# Fitting a nanobody to a flavodoxin-like domain

How can a binder grip a surface where greasy helical side chains sit among polar groups and exposed backbone? It must cover the nonpolar parts while replacing the hydrogen bonds that the polar parts make with water. Here the binder is a nanobody (VHH), and the target is a succinyl-CoA synthetase-like flavodoxin domain-containing protein from a candidate division Zixibacteria bacterium, possibly just one domain of it. All structures and outcomes are computed, and none has been confirmed by experiment.

Target sequence: MGVIGYFEGTDPLVLANLSITGHSTMPLGNGFDNYGKYVGHITRDDNISVVVGYFHKVLPTHEMEMTVKDVLWTCIKLKIPILLICGREHYGRAKELLGDLAENIRLTAPDRTEEAIIDMIGS

Starting nanobody: QVQLVETGGGLVQAGGSLRLSCVASGGIFSTYNVGWFRQAPGKERDFVAGINSDGSRTYYQDSVKGRFTISRDNAKNTVYLQMNSLKPEDTAVYYCKAVDVESYYYGHLIEVWGRGTLVTVSS

The two are predicted to dock like this:
């Protein structure tokens, strides 16, 4: 059973349903909060099978000297699937902000989050 | 934090029935999602059945559908697993897991395991 790494704001009912069906959870920090383990410090020993969170949780503000690549690079290096949540009307803008990282990232709407996680872990 | 105790395990012949109980103490049980898992010798712990906090949704591994039933009695802080038509391959230590959705609002989702109860199904 793999671990679902999640950023603050991910729907706790979705996480709880996945946890009781065999997918333990781990809170992750994004580098500008202290929510959980910094995502840049995850390793293969953490057994993370997917990283999930709202798109805005991986966007640095203009006051930060970070990029979205800085937040997500460890996931990409370890080949951990990434699921980012935003409204469908924002997918085009989200892909623009992600740039070439968008090739490695799945977007989903909030109401499809659980189903998207299951699809990504089960494939 | 909640503590969980499993009861009802034992030795039973194939085709027989057992009812497992997961009794919770030390928290508000009605906000918890609960799952049953099992671990056979030399195997990984595997999902069996799950139930959400108000009992409105249940989940089953395909191999137990139609034979096992999960239910809950929130007044007694108990989740049950009724196991019918038992097979030797159902032999395992059975664990309950509780997930406290309310703990998310204090920081992180909290996941708690019981100690397990042994079920042995003889041919």

Numbering runs sequentially along each chain, with no antibody scheme. Residues belong to the binder unless marked as the target's. Each candidate is made from, and compared with, the current lead, initially the starting nanobody.

## Candidate 1

Q: In CDR1, N33 hydrogen-bonds to target N17 and touches target I20. In CDR3, the backbones of G107 and L109 bond to target Y35 and Y6 respectively, and L109 meets target L15. Should N33R, G107Y and L109Y be avoided?

A: As a set, yes: predicted binding drops sharply. No reliable pose emerges. The larger side chains may crowd the interface, but none can be blamed individually.

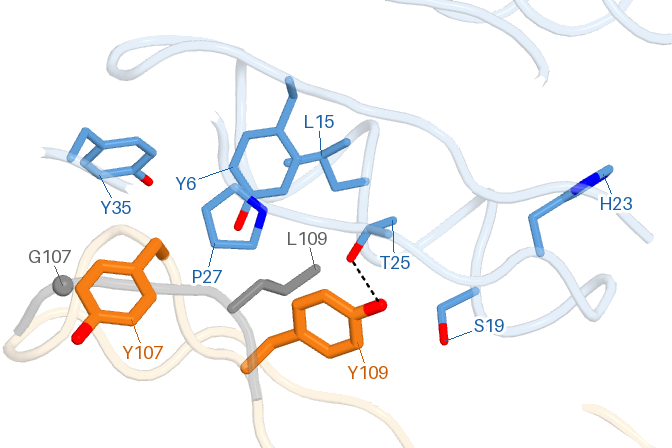
L109Y and G107Y near target Y6, L15 and Y35, with old side chains gray, new ones orange and target residues blue. Throughout, dashed lines are the polar contacts of just the one model drawn; the discussion ignores those that don't recur across predictions.

## Candidate 2

Q: L109 lies against target L15, while E111 in CDR3 hydrogen-bonds to target S19 and T25, including the latter's backbone. Would L109I with E111R change binding?

A: Yes, it is predicted to be far weaker, with no dependable placement. Arginine cannot accept hydrogen bonds as glutamate does, a plausible cause, though isoleucine's branching may also matter.

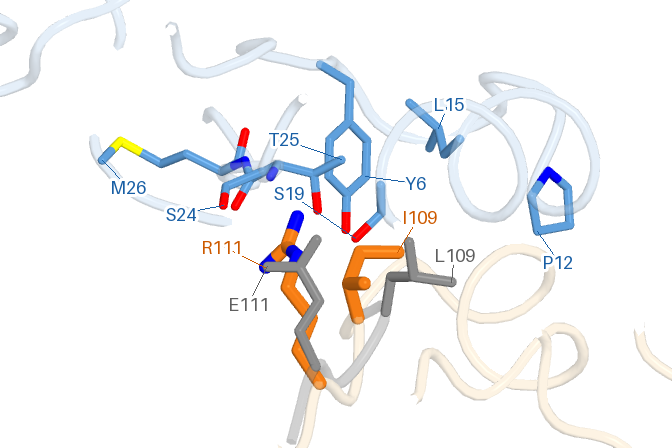
E111R and L109I, laid onto the earlier design's pose, near target L15, S19 and T25.

## Candidate 3

Q: In CDR3, K97 hydrogen-bonds to target S19, and Y105 grazes target P12. H108 rests against target P27 and Y35 and bonds to the latter's backbone. Were the binder to carry K97T, Y105W and H108V, how would it fare?

A: Likely far worse, and the complex cannot be modelled with confidence. Threonine probably lacks lysine's reach and valine loses a ring, but these effects cannot be separated from the tryptophan's.

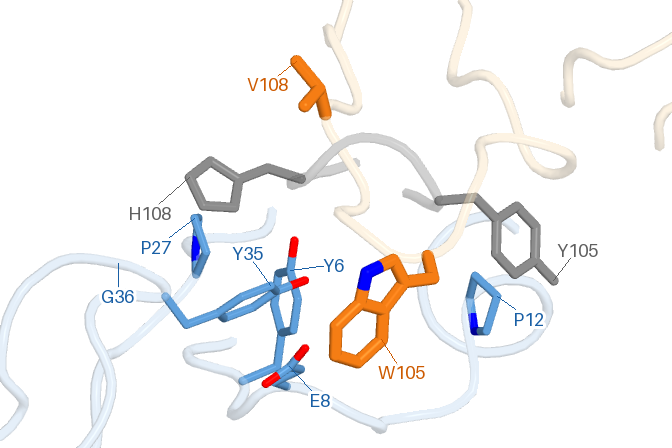
Y105W and H108V, laid onto the earlier design's pose, near target P12, P27 and Y35.

## Candidate 4

Q: Y105 only brushes target P12, and E111 bonds to target S19 and T25. What do Y105V and E111D do to affinity?

A: They lower predicted affinity greatly and leave the pose uncertain. Aspartate keeps the charge but is one carbon shorter, so reach may matter. Losing the Y105 ring could also unsettle the loop.

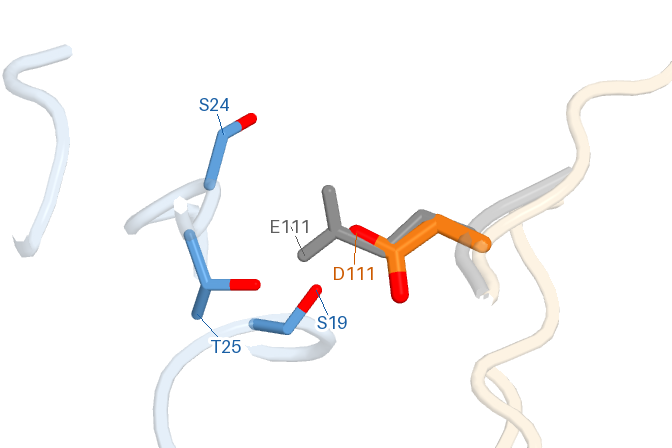
E111D, laid onto the earlier design's pose, near target S19, S24 and T25.

## Candidate 5

Q: N33 meets target N17 and I20, N52 in CDR2 has no lasting contact, and H108 meets target P27 and Y35. Do N33Y, N52T and H108Y strengthen the hold?

A: Yes, predicted binding strengthens, and this becomes the current lead. Y33 gives up a hydrogen bond but spreads across target L13, A16, N17 and I20. Y108 stays against target P27 and Y35 without histidine's backbone bond, while T52 grazes target N17. Broader coverage of the helix is a plausible explanation, though no edit is isolated.

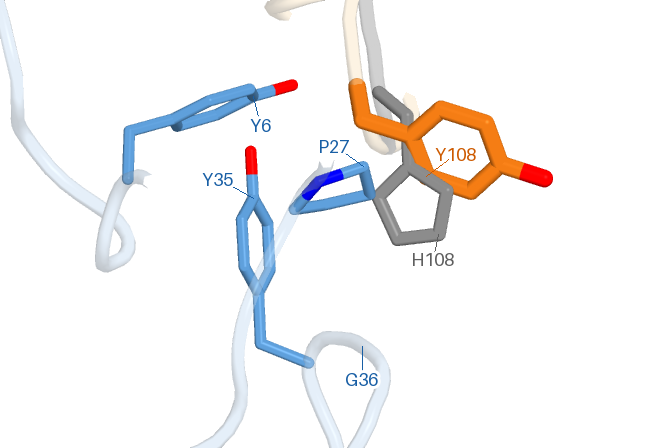
H108Y near target P27, Y35 and G36.

## Candidate 6

Q: Y33 covers target L13, A16, N17 and I20, and Y108 lies against target P27 and Y35. What is the expected outcome of Y33A with Y108D?

A: Binding is likely impaired. A33 reaches only target I20, D108 has no stable contact, and Y104 loses its bonds to the target backbone. A new salt bridge from R57 to target E114 apparently cannot offset the loss of both rings.

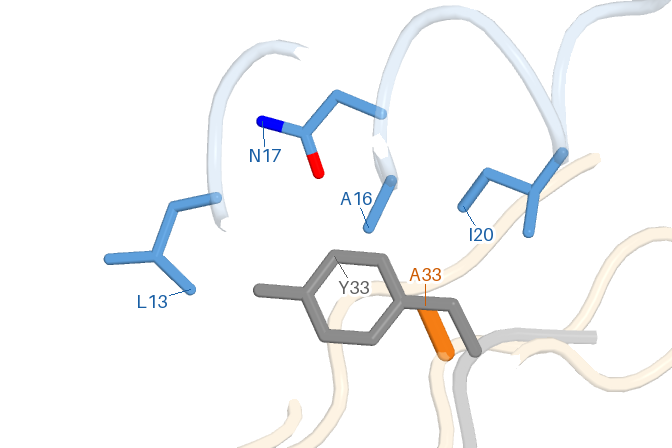
Y33A near target L13, A16, N17 and I20.

## Candidate 7

Q: Y104 in CDR3 nestles against target Y6, G9 and P12 and hydrogen-bonds to the backbone of target G9 and T10. Y105 skims target P12, and L109 meets target L15. Should Y104I, Y105N and L109Y be avoided?

A: Together, yes: modelled binding falls steeply, with no credible pose. Isoleucine lacks both tyrosine's ring and its hydroxyl, which may matter, as may the extra bulk at 109.

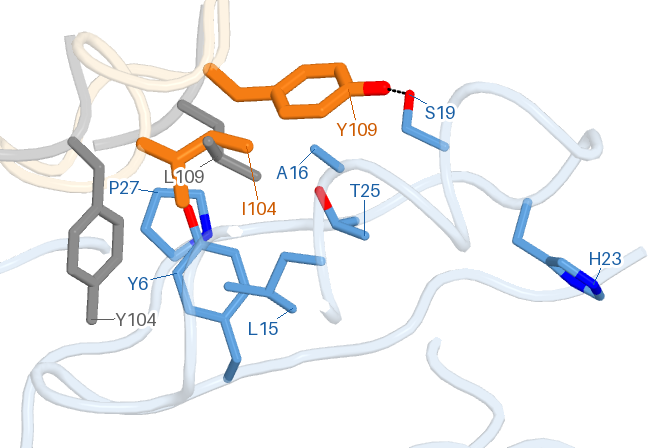
Y104I and L109Y near target Y6, L15 and S19.

## Candidate 8

Q: V34 in CDR1 and I51 in CDR2 hardly reach target I20. In the current lead, Y59 of CDR2 bonds to target N17 and covers target I20 and T21. Would V34L, I51P and Y59L change binding?

A: Yes, it is predicted to weaken. L34 and L59 make no steady contact, P51 still grazes target I20, and Y33 slips off target A16 and N17. Leucine probably cannot replace the ring at 59, and proline may distort its strand.

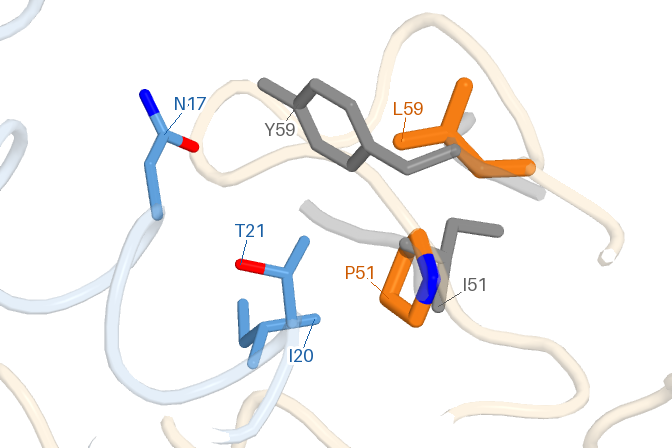
Y59L and I51P near target N17, I20 and T21.

## Candidate 9

Q: Y33 spans the target helix from L13 to I20, and Y104 bonds to the backbone of target G9 and T10. How would a binder carrying Y33A and Y104R fare?

A: Likely worse. A33 retains only target I20, R104 finds no lasting partner, and E111 loses its bonds to target T25. That more distant loss suggests the whole loop sits less securely.

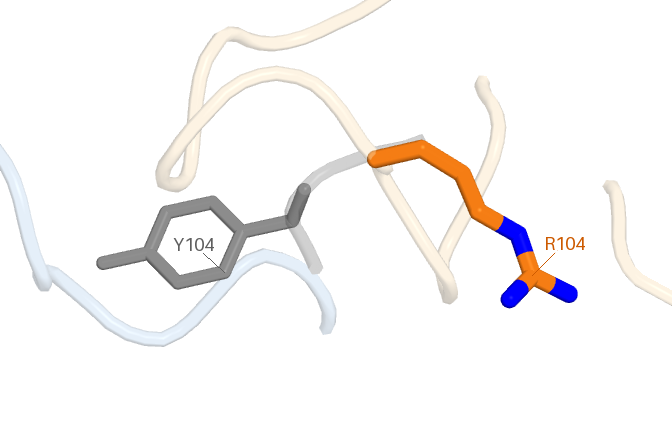
Y104R, with the old binder laid onto the new pose and no target residue close enough to be drawn.

## Candidate 10

Q: In CDR1, I28 has no steady target contact and V34 just brushes target I20. What do I28T and V34F do to affinity?

A: They raise predicted affinity, and this becomes the current lead. T28 stays clear of the target and F34 still only brushes target I20, so their contacts do not explain the gain. An indirect effect on loop shape is possible.

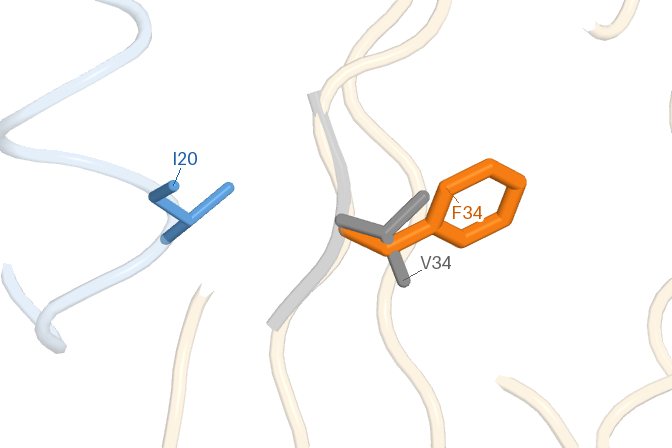
V34F near target I20.

## Candidate 11

Q: F34 grazes target I20, and G107 bonds through its backbone to target Y35. Do F34L and G107N strengthen the hold?

A: No, predicted binding stays roughly where it was, and the current lead is kept. L34 grazes the same residue and N107 preserves the bond, although Y104 loses some packing against target Y6 and G9. A backbone bond needs no particular side chain, which may explain the tolerance.

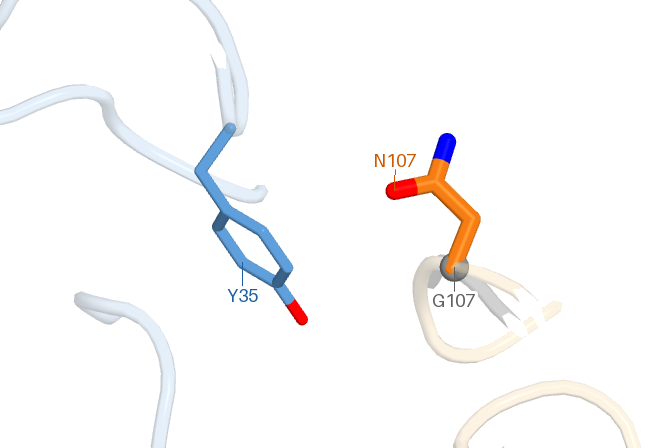
G107N near target Y35.

## Candidate 12

Q: Y33 covers the target helix, Y105 skims target P12, and E111 bonds to target S19 and T25 while now also touching target S24. What is the expected outcome of Y33L, Y105F and E111L?

A: Binding is likely much impaired, and no trustworthy pose results. Leucine at 111 cannot make glutamate's hydrogen bonds, a likely contributor, though the other edits may share the cost.

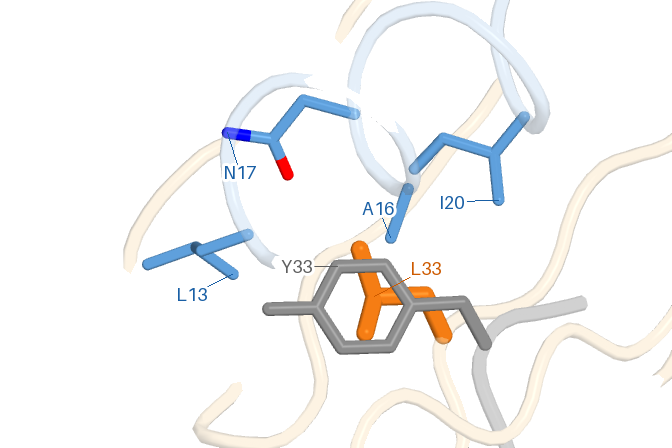
Y33L near target L13, A16, N17 and I20.

## Candidate 13

Q: K97 bonds to the side chain and backbone of target S19, and Y104 engages target Y6, G9, T10 and P12. Should K97F with Y104G be avoided?

A: Yes, predicted binding drops. F97 leans on target S19 and I20 without hydrogen bonding, G104 scarcely reaches target P12, and framework F37 loses target T21. The new packing seemingly cannot repay the lost polar bonds and tyrosine ring.

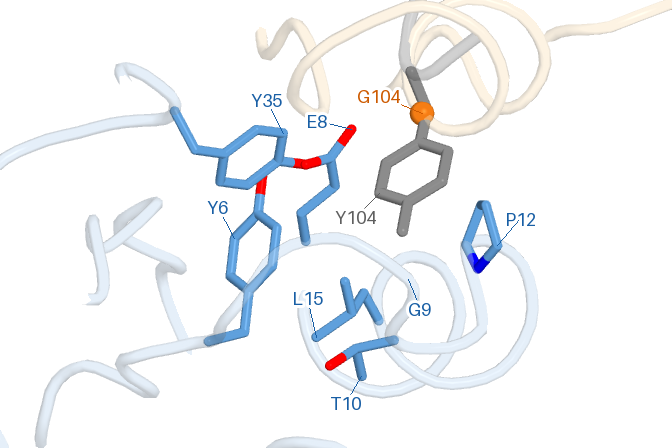
Y104G near target Y6, G9, T10 and P12.

## Candidate 14

Q: Y33 lies across the target helix, and G50 in CDR2 sits just within reach of target I20. Would Y33R with G50F change binding?

A: Yes, it is predicted to be far weaker, without a reliable pose. Arginine puts a charge over a largely nonpolar patch, and phenylalanine may not fit where glycine sits. Either could be responsible.

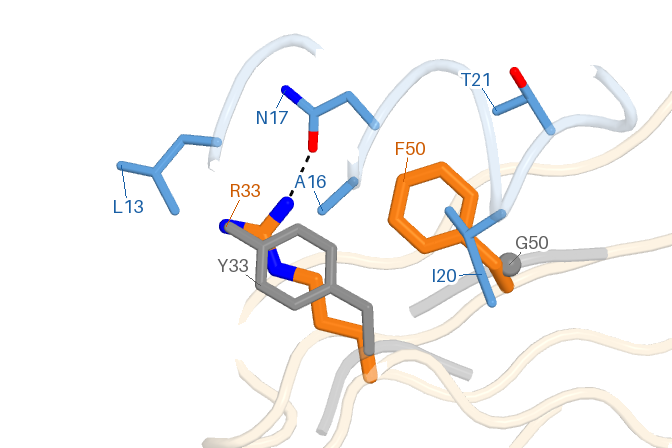
Y33R and G50F near target L13, N17, I20 and T21.

## Candidate 15

Q: Y59 bonds to target N17 and covers target I20 and T21. G107 bonds to target Y35. In the current lead, Y108 touches target P27, Y35 and G36 and bonds to the Y35 backbone. How would a binder carrying Y59W, G107M and Y108N fare?

A: Likely worse, even though R57 gains a salt bridge to target E114. W59 keeps its packing but loses the hydrogen bond, M107 keeps its backbone bond, and N108 touches only target P27. The losses at 59 and 108 are the likelier causes.

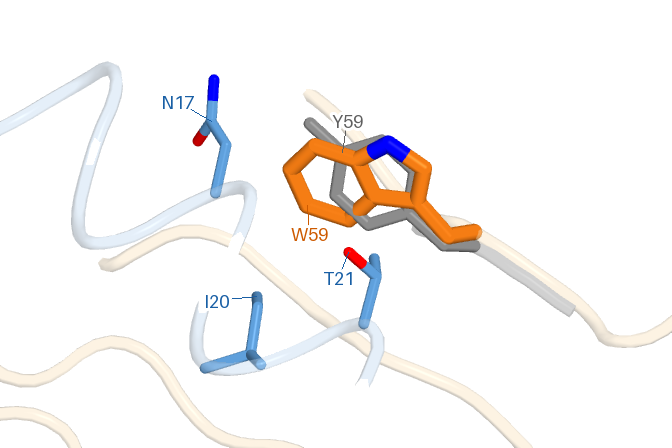
Y59W near target N17, I20 and T21.

## Candidate 16

Q: Y108 covers target P27, Y35 and G36, while L109 meets target L15 and bonds through its backbone to target Y6. What do Y108D and L109V do to affinity?

A: They lower predicted affinity. D108 makes no lasting contact, V109 only skims target Y6, and Y104 shifts from target G9 toward L15 and A16. The smaller side chains probably let CDR3 slide out of position.

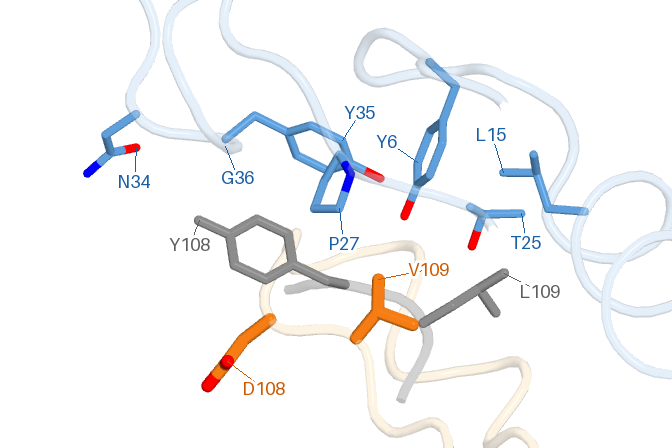
L109V and Y108D near target Y6, L15, P27 and Y35.

## Candidate 17

Q: G50 and Y105 only graze the target, at I20 and P12 respectively. Do G50N and Y105F strengthen the hold?

A: No, predicted binding gets much weaker. N50 gains hydrogen bonds to target T21 and the I20 backbone, and F105 still grazes target P12. However, Y33 and Y59 both lose target N17, and Y59 also leaves target I20. A side chain at 50 may displace these neighbors, though the missing hydroxyl at 105 could contribute.

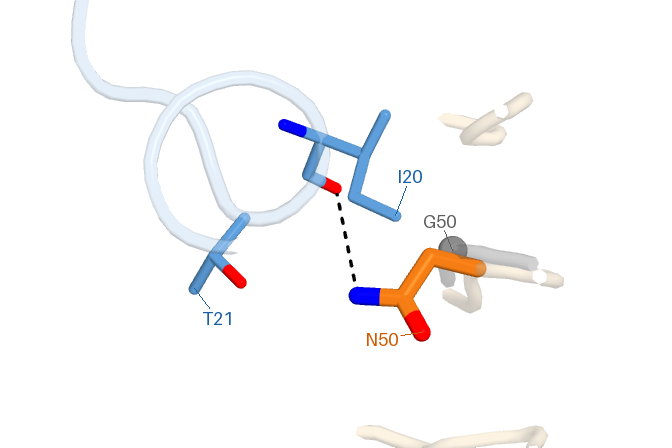
G50N near target I20 and T21.

## Candidate 18

Q: G50 sits beside target I20, Y104 bonds to the backbone of target G9 and T10, and E111 bonds to target S19 and T25. What is the expected outcome of G50I, Y104K and E111G?

A: Binding is likely greatly impaired, with no convincing placement. Crowding at 50 and the removal of two hydrogen-bonding anchors could each contribute.

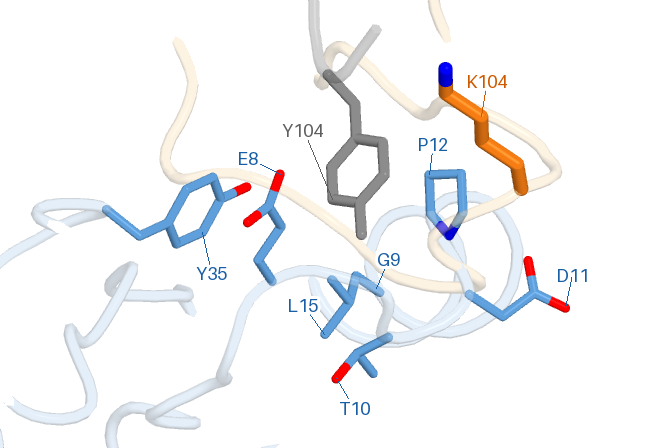
Y104K, laid onto the earlier design's pose, near target G9, T10 and P12.

## What this target wants

The best design is candidate 10, which carries I28T, N33Y, V34F, N52T and H108Y. It is predicted to bind far better than the starting nanobody, and its interface is modelled with confidence.

Final nanobody: QVQLVETGGGLVQAGGSLRLSCVASGGTFSTYYFGWFRQAPGKERDFVAGITSDGSRTYYQDSVKGRFTISRDNAKNTVYLQMNSLKPEDTAVYYCKAVDVESYYYGYLIEVWGRGTLVTVSS

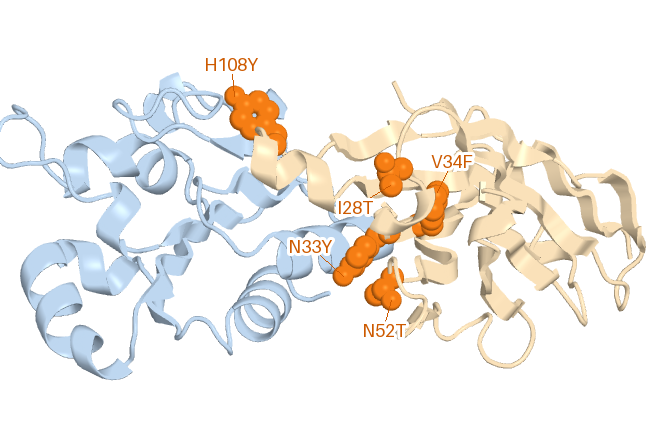
The whole final complex, with the target pale blue, the binder pale orange and side chains that differ from the start as orange spheres.

The predictions favor aromatic cover over the target helix. Y33, Y59, framework F37 and F47, and CDR3's V99 surround target I20, with Y59 also bonding to target N17. Along CDR3, they favor tyrosine at 104 for the target's G9 and T10 backbone, tyrosine at 108 for target P27 and Y35, and leucine at 109 for target L15. Long polar side chains, K97 and E111, suit the hydrogen-bonding groups around target S19 and T25.

They disfavor shrinking or charging the interface tyrosines, adding a side chain at G50, and replacing E111, even with aspartate. Every candidate that alters Y105 also fares far worse, despite that residue's slight contact. Positions 34 and 107 appear more forgiving, accepting leucine and asparagine together. Because every candidate combines edits, these preferences for single positions remain inferences.